Minibinder design against a DUF3168 domain-containing protein

The target, a DUF3168 domain-containing protein from Eubacteriales, possibly one domain of it: MIDIESTVFNQVANAFDAAYPNGSRYGEQTTSPPRFPCLTLEQVDNYTYQKSLDAEHQEHDAWVVFEVNVYSNLTSGAKQQCKAIMQLVDQQLQGLNFTRMFCNPAKNADKRYFRMTARYQAVVSEDYIIYRQ

The starting design, a 67-residue minibinder: SPPVLELRNPSERLFVRALMRLFKRGGSSADVRRAARRLGISDARARLIYRFAKAARSGKALIIVAQ

Predicted starting complex, target first:
């Protein structure tokens, strides 16, 4: 399996930490963020396939999907804060050749916070090169 | 933040592929320079790509390219 999960997480997390030093971030979705705002980023799919580059060259590539969740508990402007965090995430992931599949508000049982969820995908070569799409 | 390198052209992509093969078999610095020269990559650029390719294998860097 071609694995870039922790490296991609750290790229996004470091930008998040710089913007939101009192927030929290995790490598998986949570129902109980300990501090807000909260960011989670998790690889949810890694599908490896053989790609023919030309008649004589082949490689194994991976279709990689990351799921992003952002959480805000602000009493006013929580949606705006989640949108701002998603813009920061989008800048980082687009800079790594990831493309956003969707970005929407998400339902949660706990109504004390607002959540948005997004998915990002890219193709990664066996040589750890992230292709632009 | 992990460092990110953007490859400039197809020759650099082929160079990364050659480096990954050399890493697997224990290739020498001479092998690396020879691969770079075959692909028209300057010594300075080859050293940079080498550092990123090695780091990418260990999850310490990322490499991107336009398709």
């Amino acid at each position: 399996m071609i694995d870039i999960e922790s490296t991609v997480f750290n790229q996004v997390a470091n930008a998040f930490d710089a913007a939101y030093p009192n927030g929290s971030r995790y490598g998986e979705q949570t129902t109980s963020p300990p501090r807000f705002p909260c960011l989670t980023l998790e690889q949810v799919d890694n599908y490896t396939y053989q790609k023919s580059l030309d008649a004589e060259h082949q490689e194994h590539d991976a279709w990689v999907v990351f799921e992003v969740n952002v959480y805000s508990n602000l009493t006013s402007g929580a949606k705006q804060q989640c949108k701002a965090i998603m813009q920061l995430v989008d800048q980082q992931l687009q800079g790594l050749n990831f493309t956003r599949m969707f970005c929407n508000p998400a339902k949660n049982a706990d109504k004390r916070y607002f959540r948005m969820t997004a998915r990002y995908q890219a193709v990664v070569s066996e040589d750890y090169i992230i292709y632009r799409q | 933040s992990p460092p990110v390198l953007e490859l400039r052209n197809p020759s650099e992509r082929l160079f990364v592929r050659a480096l990954m093969r050399l890493f697997k078999r224990g290739g020498s610095s001479a092998d690396v320079r020879r691969a770079a020269r075959r692909l028209g990559i300057s010594d300075a650029r080859a050293r940079l790509i080498y550092r990123f390719a090695k780091a990418a294998r260990s999850g310490k860097a990322l490499i991107i390219v336009a398709q």

The site centres on a target strand, Y128 to I130, and the loop residues on either side. The binder's second strand lies alongside it, with I63 and V65 making backbone hydrogen bonds to target I130. On one side of this pairing, binder V4, L62 and I64 meet a helical patch of the target that includes T7, V8 and L96. On the other, binder L7 and V16 rest against target I129, while R13 and R17 in the binder's first helix form salt bridges with target E59, and R17 also with D127.

All structures and outcomes here are computed predictions, plausible but not verified by measurement. Each step applies its changes to the running best, which is initially the starting design.

Step 1. A66->Y. Binder A66 sits in the loop after the second strand and just grazes target R132. With this change, predicted affinity for the target drops sharply. The model can no longer place the binder reliably, so there are no new contacts to read. A tyrosine ring can stack against arginine, but there may be too little room for one so close to the paired strands. A66 stays.

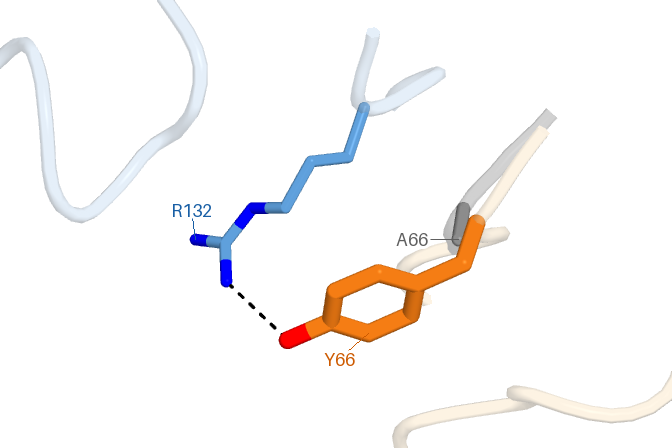
A66->Y beside target R132, with the old side chain in gray, the new one in orange and target residues in blue. Dashes in these pictures mark polar contacts in a single prediction; some don't hold up in repeat predictions, and the text doesn't count them.

Step 2. L7->W + R57->P. L7, in the binder's first strand, leans on target I129, and R57, in its third helix, lies against target Y128. With this pair, modelled binding weakens greatly, and no dependable pose emerges. Tryptophan is much larger than leucine, while proline lacks the backbone NH that a helix uses and cannot reach as far as arginine. Either could be responsible, and neither is kept.

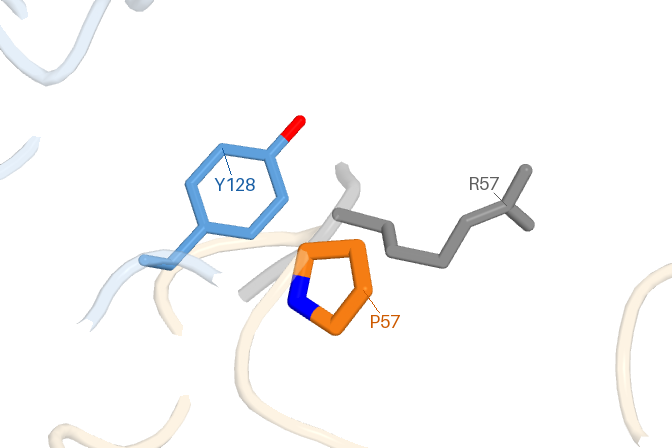
R57->P, shown with target Y128.

Step 3. V16->E. V16, in the binder's first helix, also touches target I129. With glutamate here, the binder is predicted to hold the target less tightly. Its placement becomes uncertain. The likely trouble is a negative charge set against a hydrophobic side chain, with the target's own acidic D127 nearby. V16 is retained.

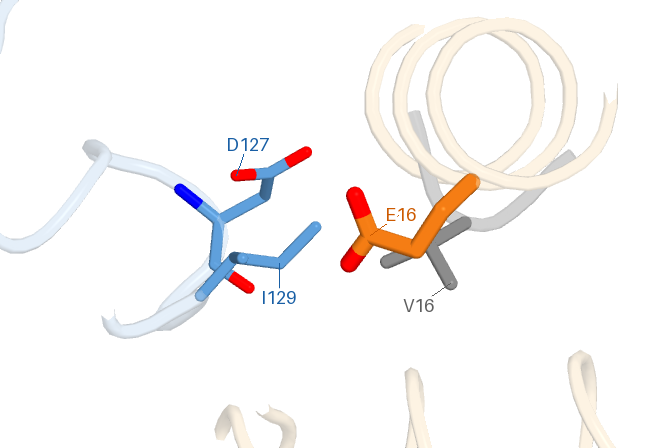
V16->E near target D127 and I129.

Step 4. R17->F. Binder R17 forms salt bridges with target E59 and D127 and a hydrogen bond to the backbone of target Q58. Swap in phenylalanine and the design ends up a weaker binder in the prediction. The model settles on no clear complex. Phenylalanine has neither a charge nor a side-chain hydrogen bond donor, so it probably leaves this acidic patch without a partner. R17 stays.

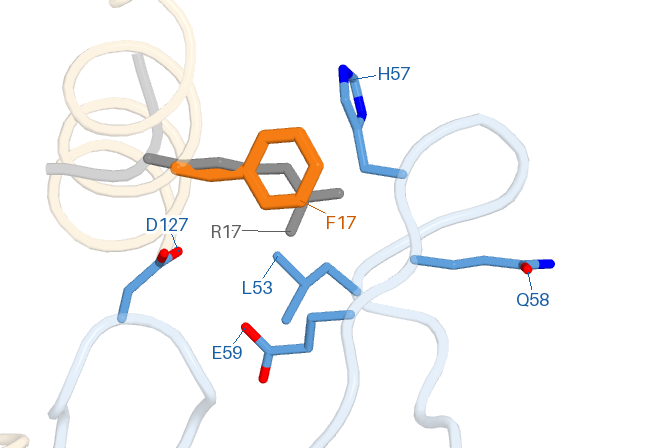
R17->F among target L53, H57, Q58, E59 and D127.

Step 5. P3->R. P3 lies in the binder's opening loop and has no lasting contact with the target. With this change, affinity will probably increase, and the variant becomes the running best. R3 makes no lasting contact either, so the interface does not explain the gain. A freer backbone, or extra positive charge facing an acidic site, might contribute.

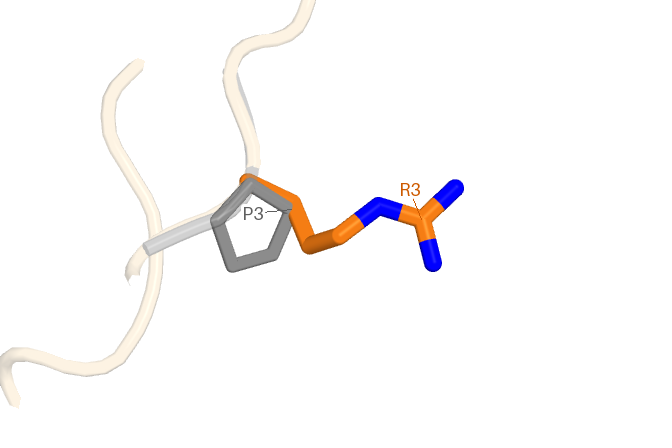
P3->R, with no target residue close enough to be drawn.

Step 6. D43->P + I64->T. D43 is in the binder's third helix, clear of the target, while I64 is in the second strand and touches target L96 and I130. With both changes, predicted binding improves, and both are carried forward. P43 remains off the interface, and T64 keeps the contact with L96 but not with I130. Elsewhere, binder R21 gains salt bridges to target E126 and D127, and binder I63 loses its contact with I129. Threonine is branched like isoleucine and suits a strand, and the new salt bridges may help, but the gain cannot be assigned to either change alone.

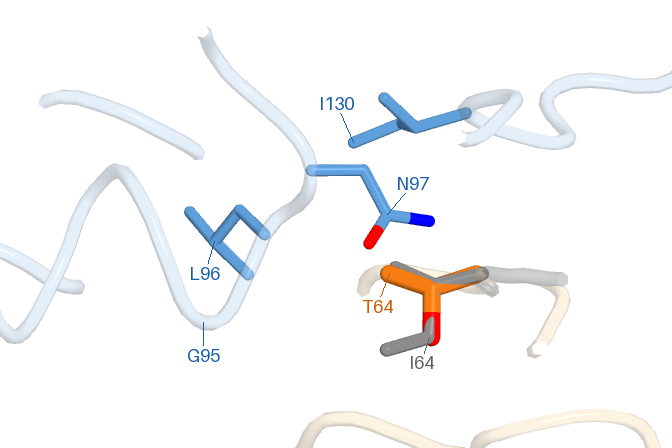
I64->T beside target G95, L96, N97 and I130.

Step 7. A56->F. A56, in the binder's third helix, brushes target Y128. With phenylalanine, the binder appears in the model to bind far less tightly, and it has no trustworthy pose. A light contact need not mean that there is space to fill. The ring may collide with Y128 or disturb the way the helix sits against the rest of the binder. A56 stays.

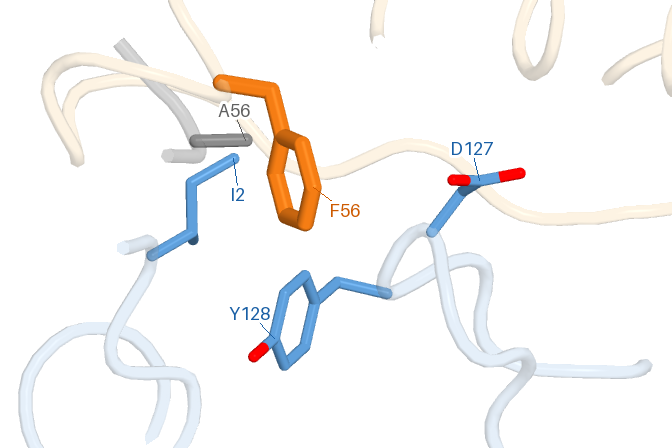
A56->F near target I2, D127 and Y128.

Step 8. L7->F. This time the binder leucine that meets target I129 is changed by itself. Swap in phenylalanine and the result is a much weaker predicted binder, which the model cannot position with confidence. Both residues are hydrophobic, so size and shape are the likely issue: a flat, rigid ring may not fit where a branched leucine does. This also suggests that the tryptophan could have been enough to cause the loss in step 2. L7 is retained.

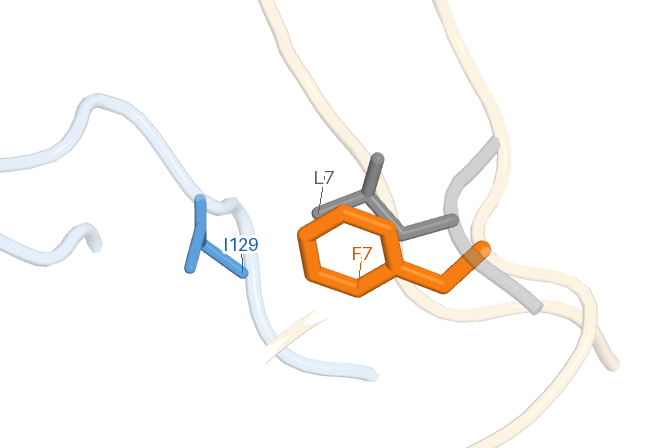
L7->F, shown with target I129.

Step 9. L62->A. L62, in the binder's second strand, nestles against target T7, V8 and L96. With this change, affinity will probably stay about where it is. A62 only skims T7 and L96. The backbone hydrogen bond from binder G59 moves from target T7 to N10, and binder S1 and P2 lose their contacts with target N14 and T7, respectively. The leucine seems to matter less than its contacts suggest, perhaps because the neighbouring loop can adjust. With no gain, the running best keeps L62.

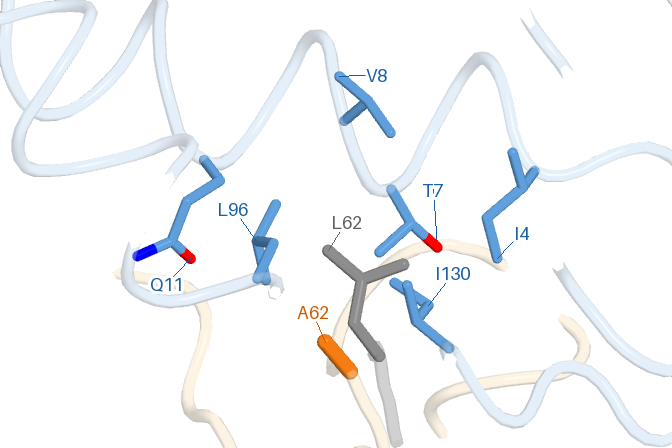
L62->A among target I4, T7, V8, Q11, L96 and I130.

Step 10. L7->Y + V65->F. Binder L7 rests on target I129. Binder V65 touches target I129 and Y131, and its backbone hydrogen-bonds to N97 and I130. With these two changes, computed binding weakens severely, and the pose is left unresolved. Two rings now have to fit around I129, which probably crowds it. Since an aromatic at position 7 was already damaging alone, this step says little about F65 itself. Both changes are dropped.

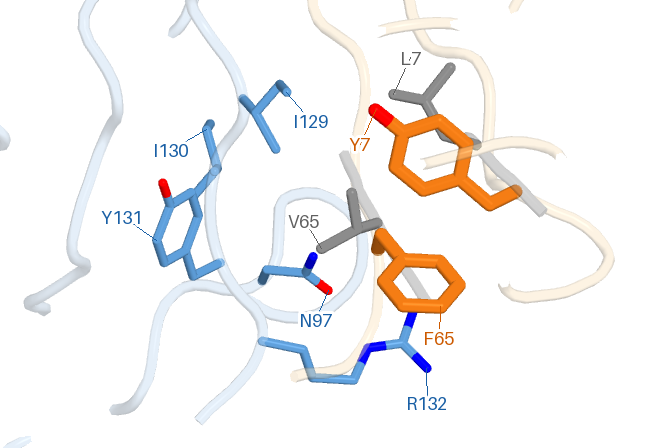
L7->Y + V65->F around target N97, I129, I130, Y131 and R132.

Step 11. R17->K + M20->H. Binder R17 engages target E59, D127 and the backbone of Q58, and M20, a helical turn further on, lies against D127. With this pair, the binder is expected to bind less tightly. K17 keeps the salt bridges and touches target L53, but the hydrogen bond to Q58 is gone. H20 still meets D127, while binder R21 loses its salt bridges to E126 and D127. Positive charge alone may be insufficient at 17, where arginine offers more hydrogen bond donors, though the histidine could equally be at fault. Neither change is kept.

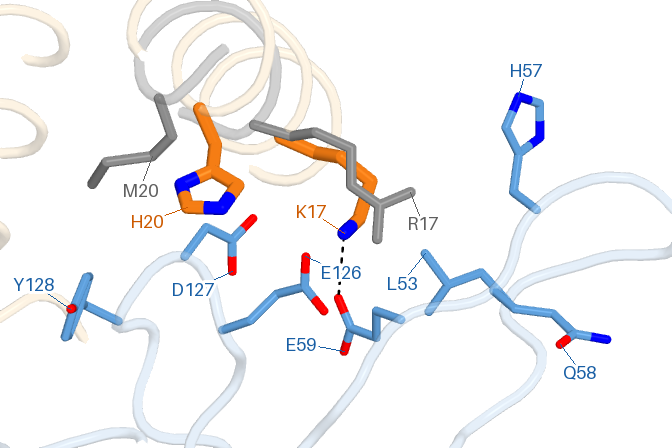
R17->K + M20->H facing target L53, Q58, E59, E126, D127 and Y128.

Step 12. S1->Q + L7->F. In the running best, binder S1 touches and hydrogen-bonds to target N14, and L7 still meets target I129. Swap in both and the design ends up a far weaker binder in the model, with no reliable placement. This matches L7->F alone, so the phenylalanine is the likely cause. Glutamine at the tip of the chain does not rescue it, and the pair is discarded.

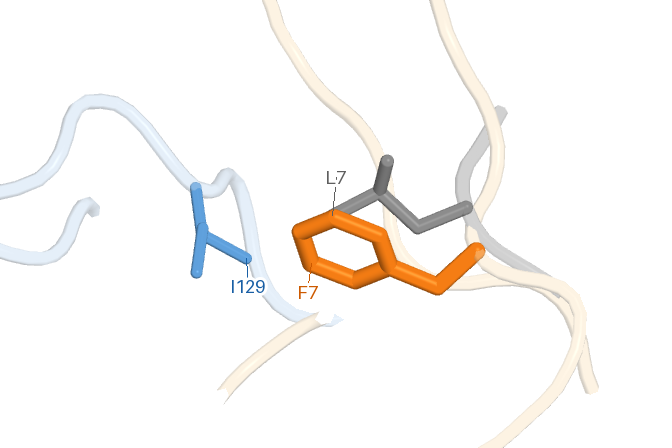
L7->F next to target I129.

Step 13. V65->A. The side chain of binder V65 contacts target I129 and Y131, while its backbone bonds to N97 and I130. With this change, predicted affinity increases, giving a new running best. A65 gives up those side-chain contacts in this model, keeps its backbone hydrogen bonds and adds one to the backbone of target R132. Binder S1 no longer rests against target N14. A smaller side chain may let the end of the strand lie closer to the target, which suggests that the backbone does most of the work here.

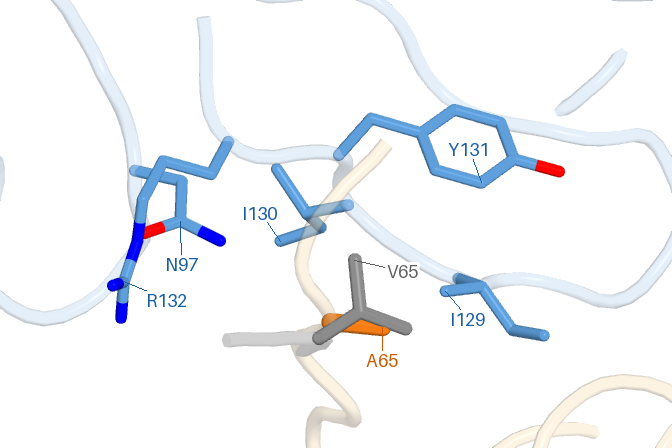
V65->A with target N97, I129, I130, Y131 and R132.

Step 14. P10->R + G26->N. P10 is in the binder's first helix and G26 in a loop, and neither has a persistent contact with the target. With the two together, modelled binding improves, and both join the running best. The new residues also stay off the target, and binder R13 stops touching target Y131. The contacts do not account for the gain. Proline again gives way to arginine, as in step 5, but its effect cannot be separated from that of N26.

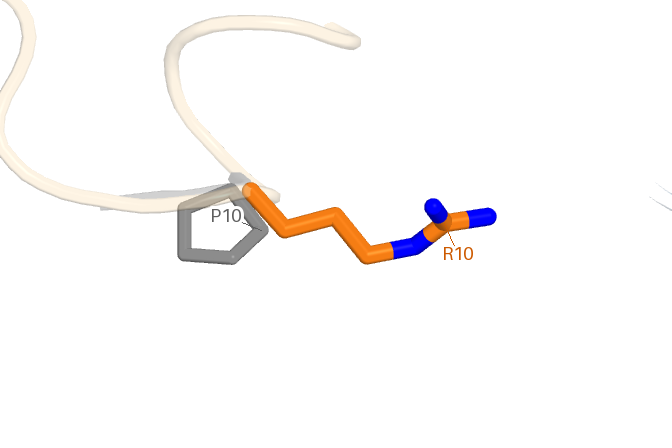
P10->R, with no target residue near enough to be shown.

Step 15. T64->R + A65->P. In the running best, binder T64 touches target L96 and N97. Binder A65 makes backbone hydrogen bonds to N97 and I130 and now also contacts Y131. With these changes, the binder is predicted to bind much less tightly. R64 keeps the threonine's contacts and adds a hydrogen bond to the backbone of target G95. P65 lies against I129 and Y131, but its backbone bonds are gone. Binder R13 shifts from I129 to Y131, binder L62 reaches I130, and binder R17 loses its bond to Q58. Proline has no NH to donate, so broken strand pairing is the likeliest explanation, although R64 is not tested alone. T64 and A65 stay.

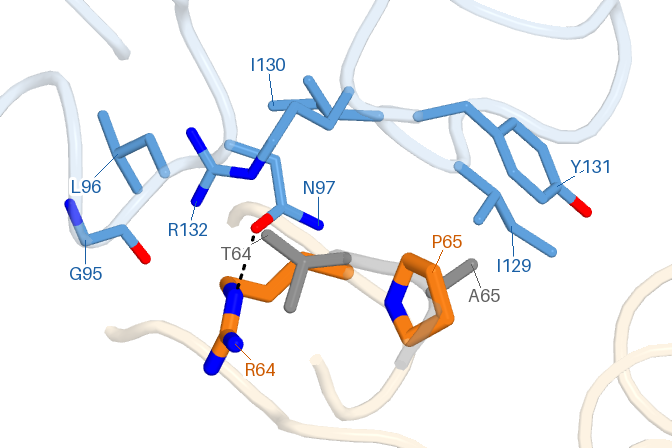
T64->R + A65->P along target G95, L96, N97 and I129 to R132.

Step 16. L7->E + A61->V. Binder L7 contacts target I129, and A61, in the loop before the binder's second strand, lightly touches target T7. Swap in this pair and expected binding ends up far weaker, with no well-defined complex. Glutamate probably pays a price for burying its charge against I129, as suspected in step 3, and the valine may add strain in the loop. Neither change is carried forward.

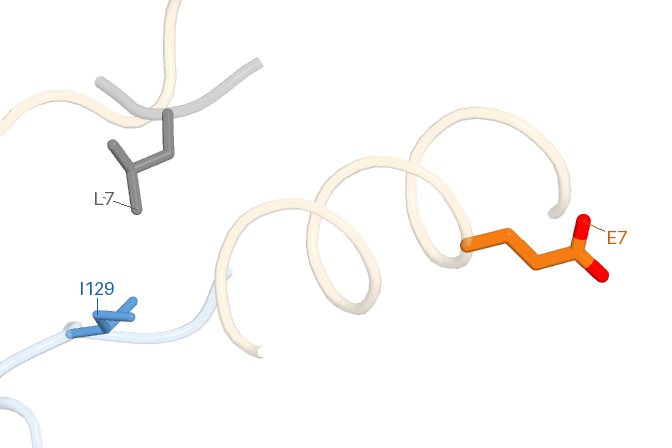
L7->E beside target I129, with the variant laid onto the earlier design's pose.

Step 17. V4->W + L62->E. V4, in the binder's first strand, touches target L96, and binder L62 covers target T7, V8 and L96. With these changes, affinity will probably fall steeply. W4 spreads across target Q11, G95 and L96 and hydrogen-bonds to the G95 backbone. E62 contacts T7, L96 and I130 and bonds to the V8 backbone. Binder A65 trades its bond to N97 for one to R132, and binder Q67 reaches Y131. The added contacts evidently do not compensate. Since alanine was tolerated at 62, a charge in this hydrophobic patch or the bulk of W4 is a likelier cause than the missing leucine. Both changes are dropped.

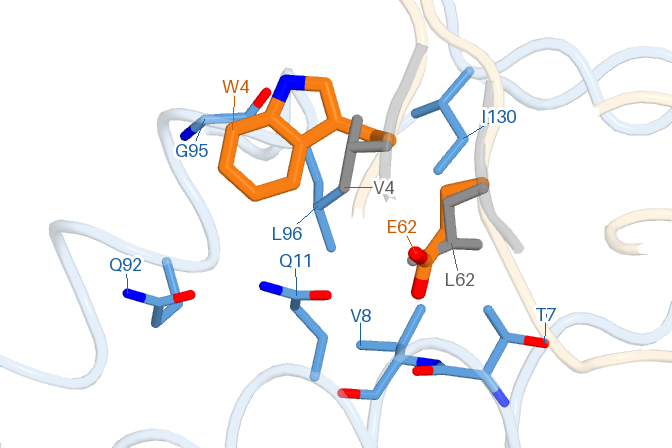
V4->W + L62->E against target T7, V8, Q11, Q92, G95, L96 and I130.

Step 18. Q67->K. Q67, the binder's last residue, makes only glancing contact with target R132. With lysine, predicted binding weakens. K67 has no consistent contact with the target. So faint a contact explains little, but repulsion between the lysine and R132 is plausible. Q67 stays.

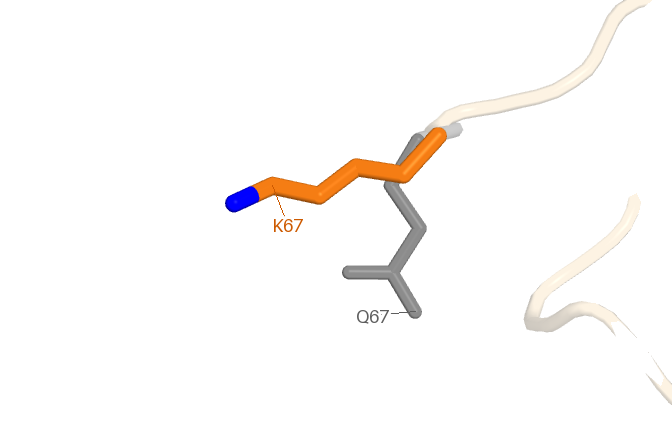
Q67->K, with no target residue within range to be drawn.

The best design overall is the one from step 14, carrying P3->R + P10->R + G26->N + D43->P + I64->T + V65->A. It is predicted to bind far better than the starting design, and its interface is modelled with confidence.

Its sequence: SPRVLELRNRSERLFVRALMRLFKRNGSSADVRRAARRLGISPARARLIYRFAKAARSGKALITAAQ

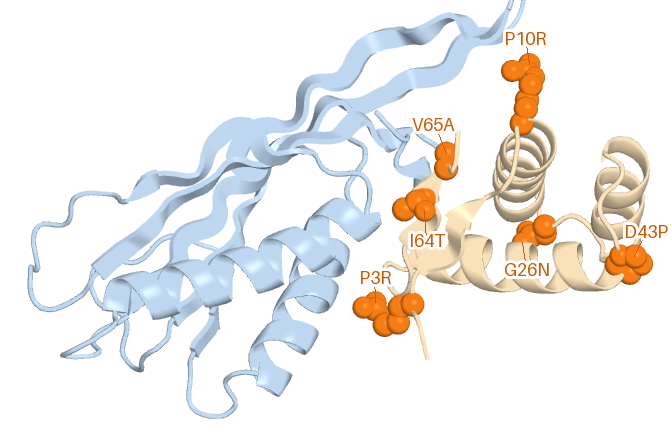
The whole final complex, with the target in pale blue, the binder in pale orange and the side chains that differ from the start as orange spheres.

The predictions favor a binder that pairs a strand with the target's own. The backbones of binder I63 and A65 bond to target I130, with further backbone bonds from A65 to N97, A66 to R132 and G59 to T7. Small side chains suit the end of this strand: alanine is preferred to valine at 65 and to tyrosine at 66. Proline is best kept out of the paired stretch.

Around target I129, the predictions favor modest aliphatic side chains, leucine at binder position 7 and valine at 16. Every variant with a ring or an acid at 7 fares badly, as does glutamate at 16. Near target Y128, alanine is favored over phenylalanine at binder position 56. The acidic patch of target E59 and D127 appears best served by binder R17, which also bonds to the Q58 backbone, with M20 beside it.

The patch around target L96 is covered by binder V4, L62 and T64. It seems to tolerate smaller side chains, but not tryptophan at 4 together with glutamate at 62. Arginine at binder positions 3 and 10 appears in improved designs without touching the target, yet positive charge is not favored everywhere, and lysine at 67, near target R132, is one to avoid.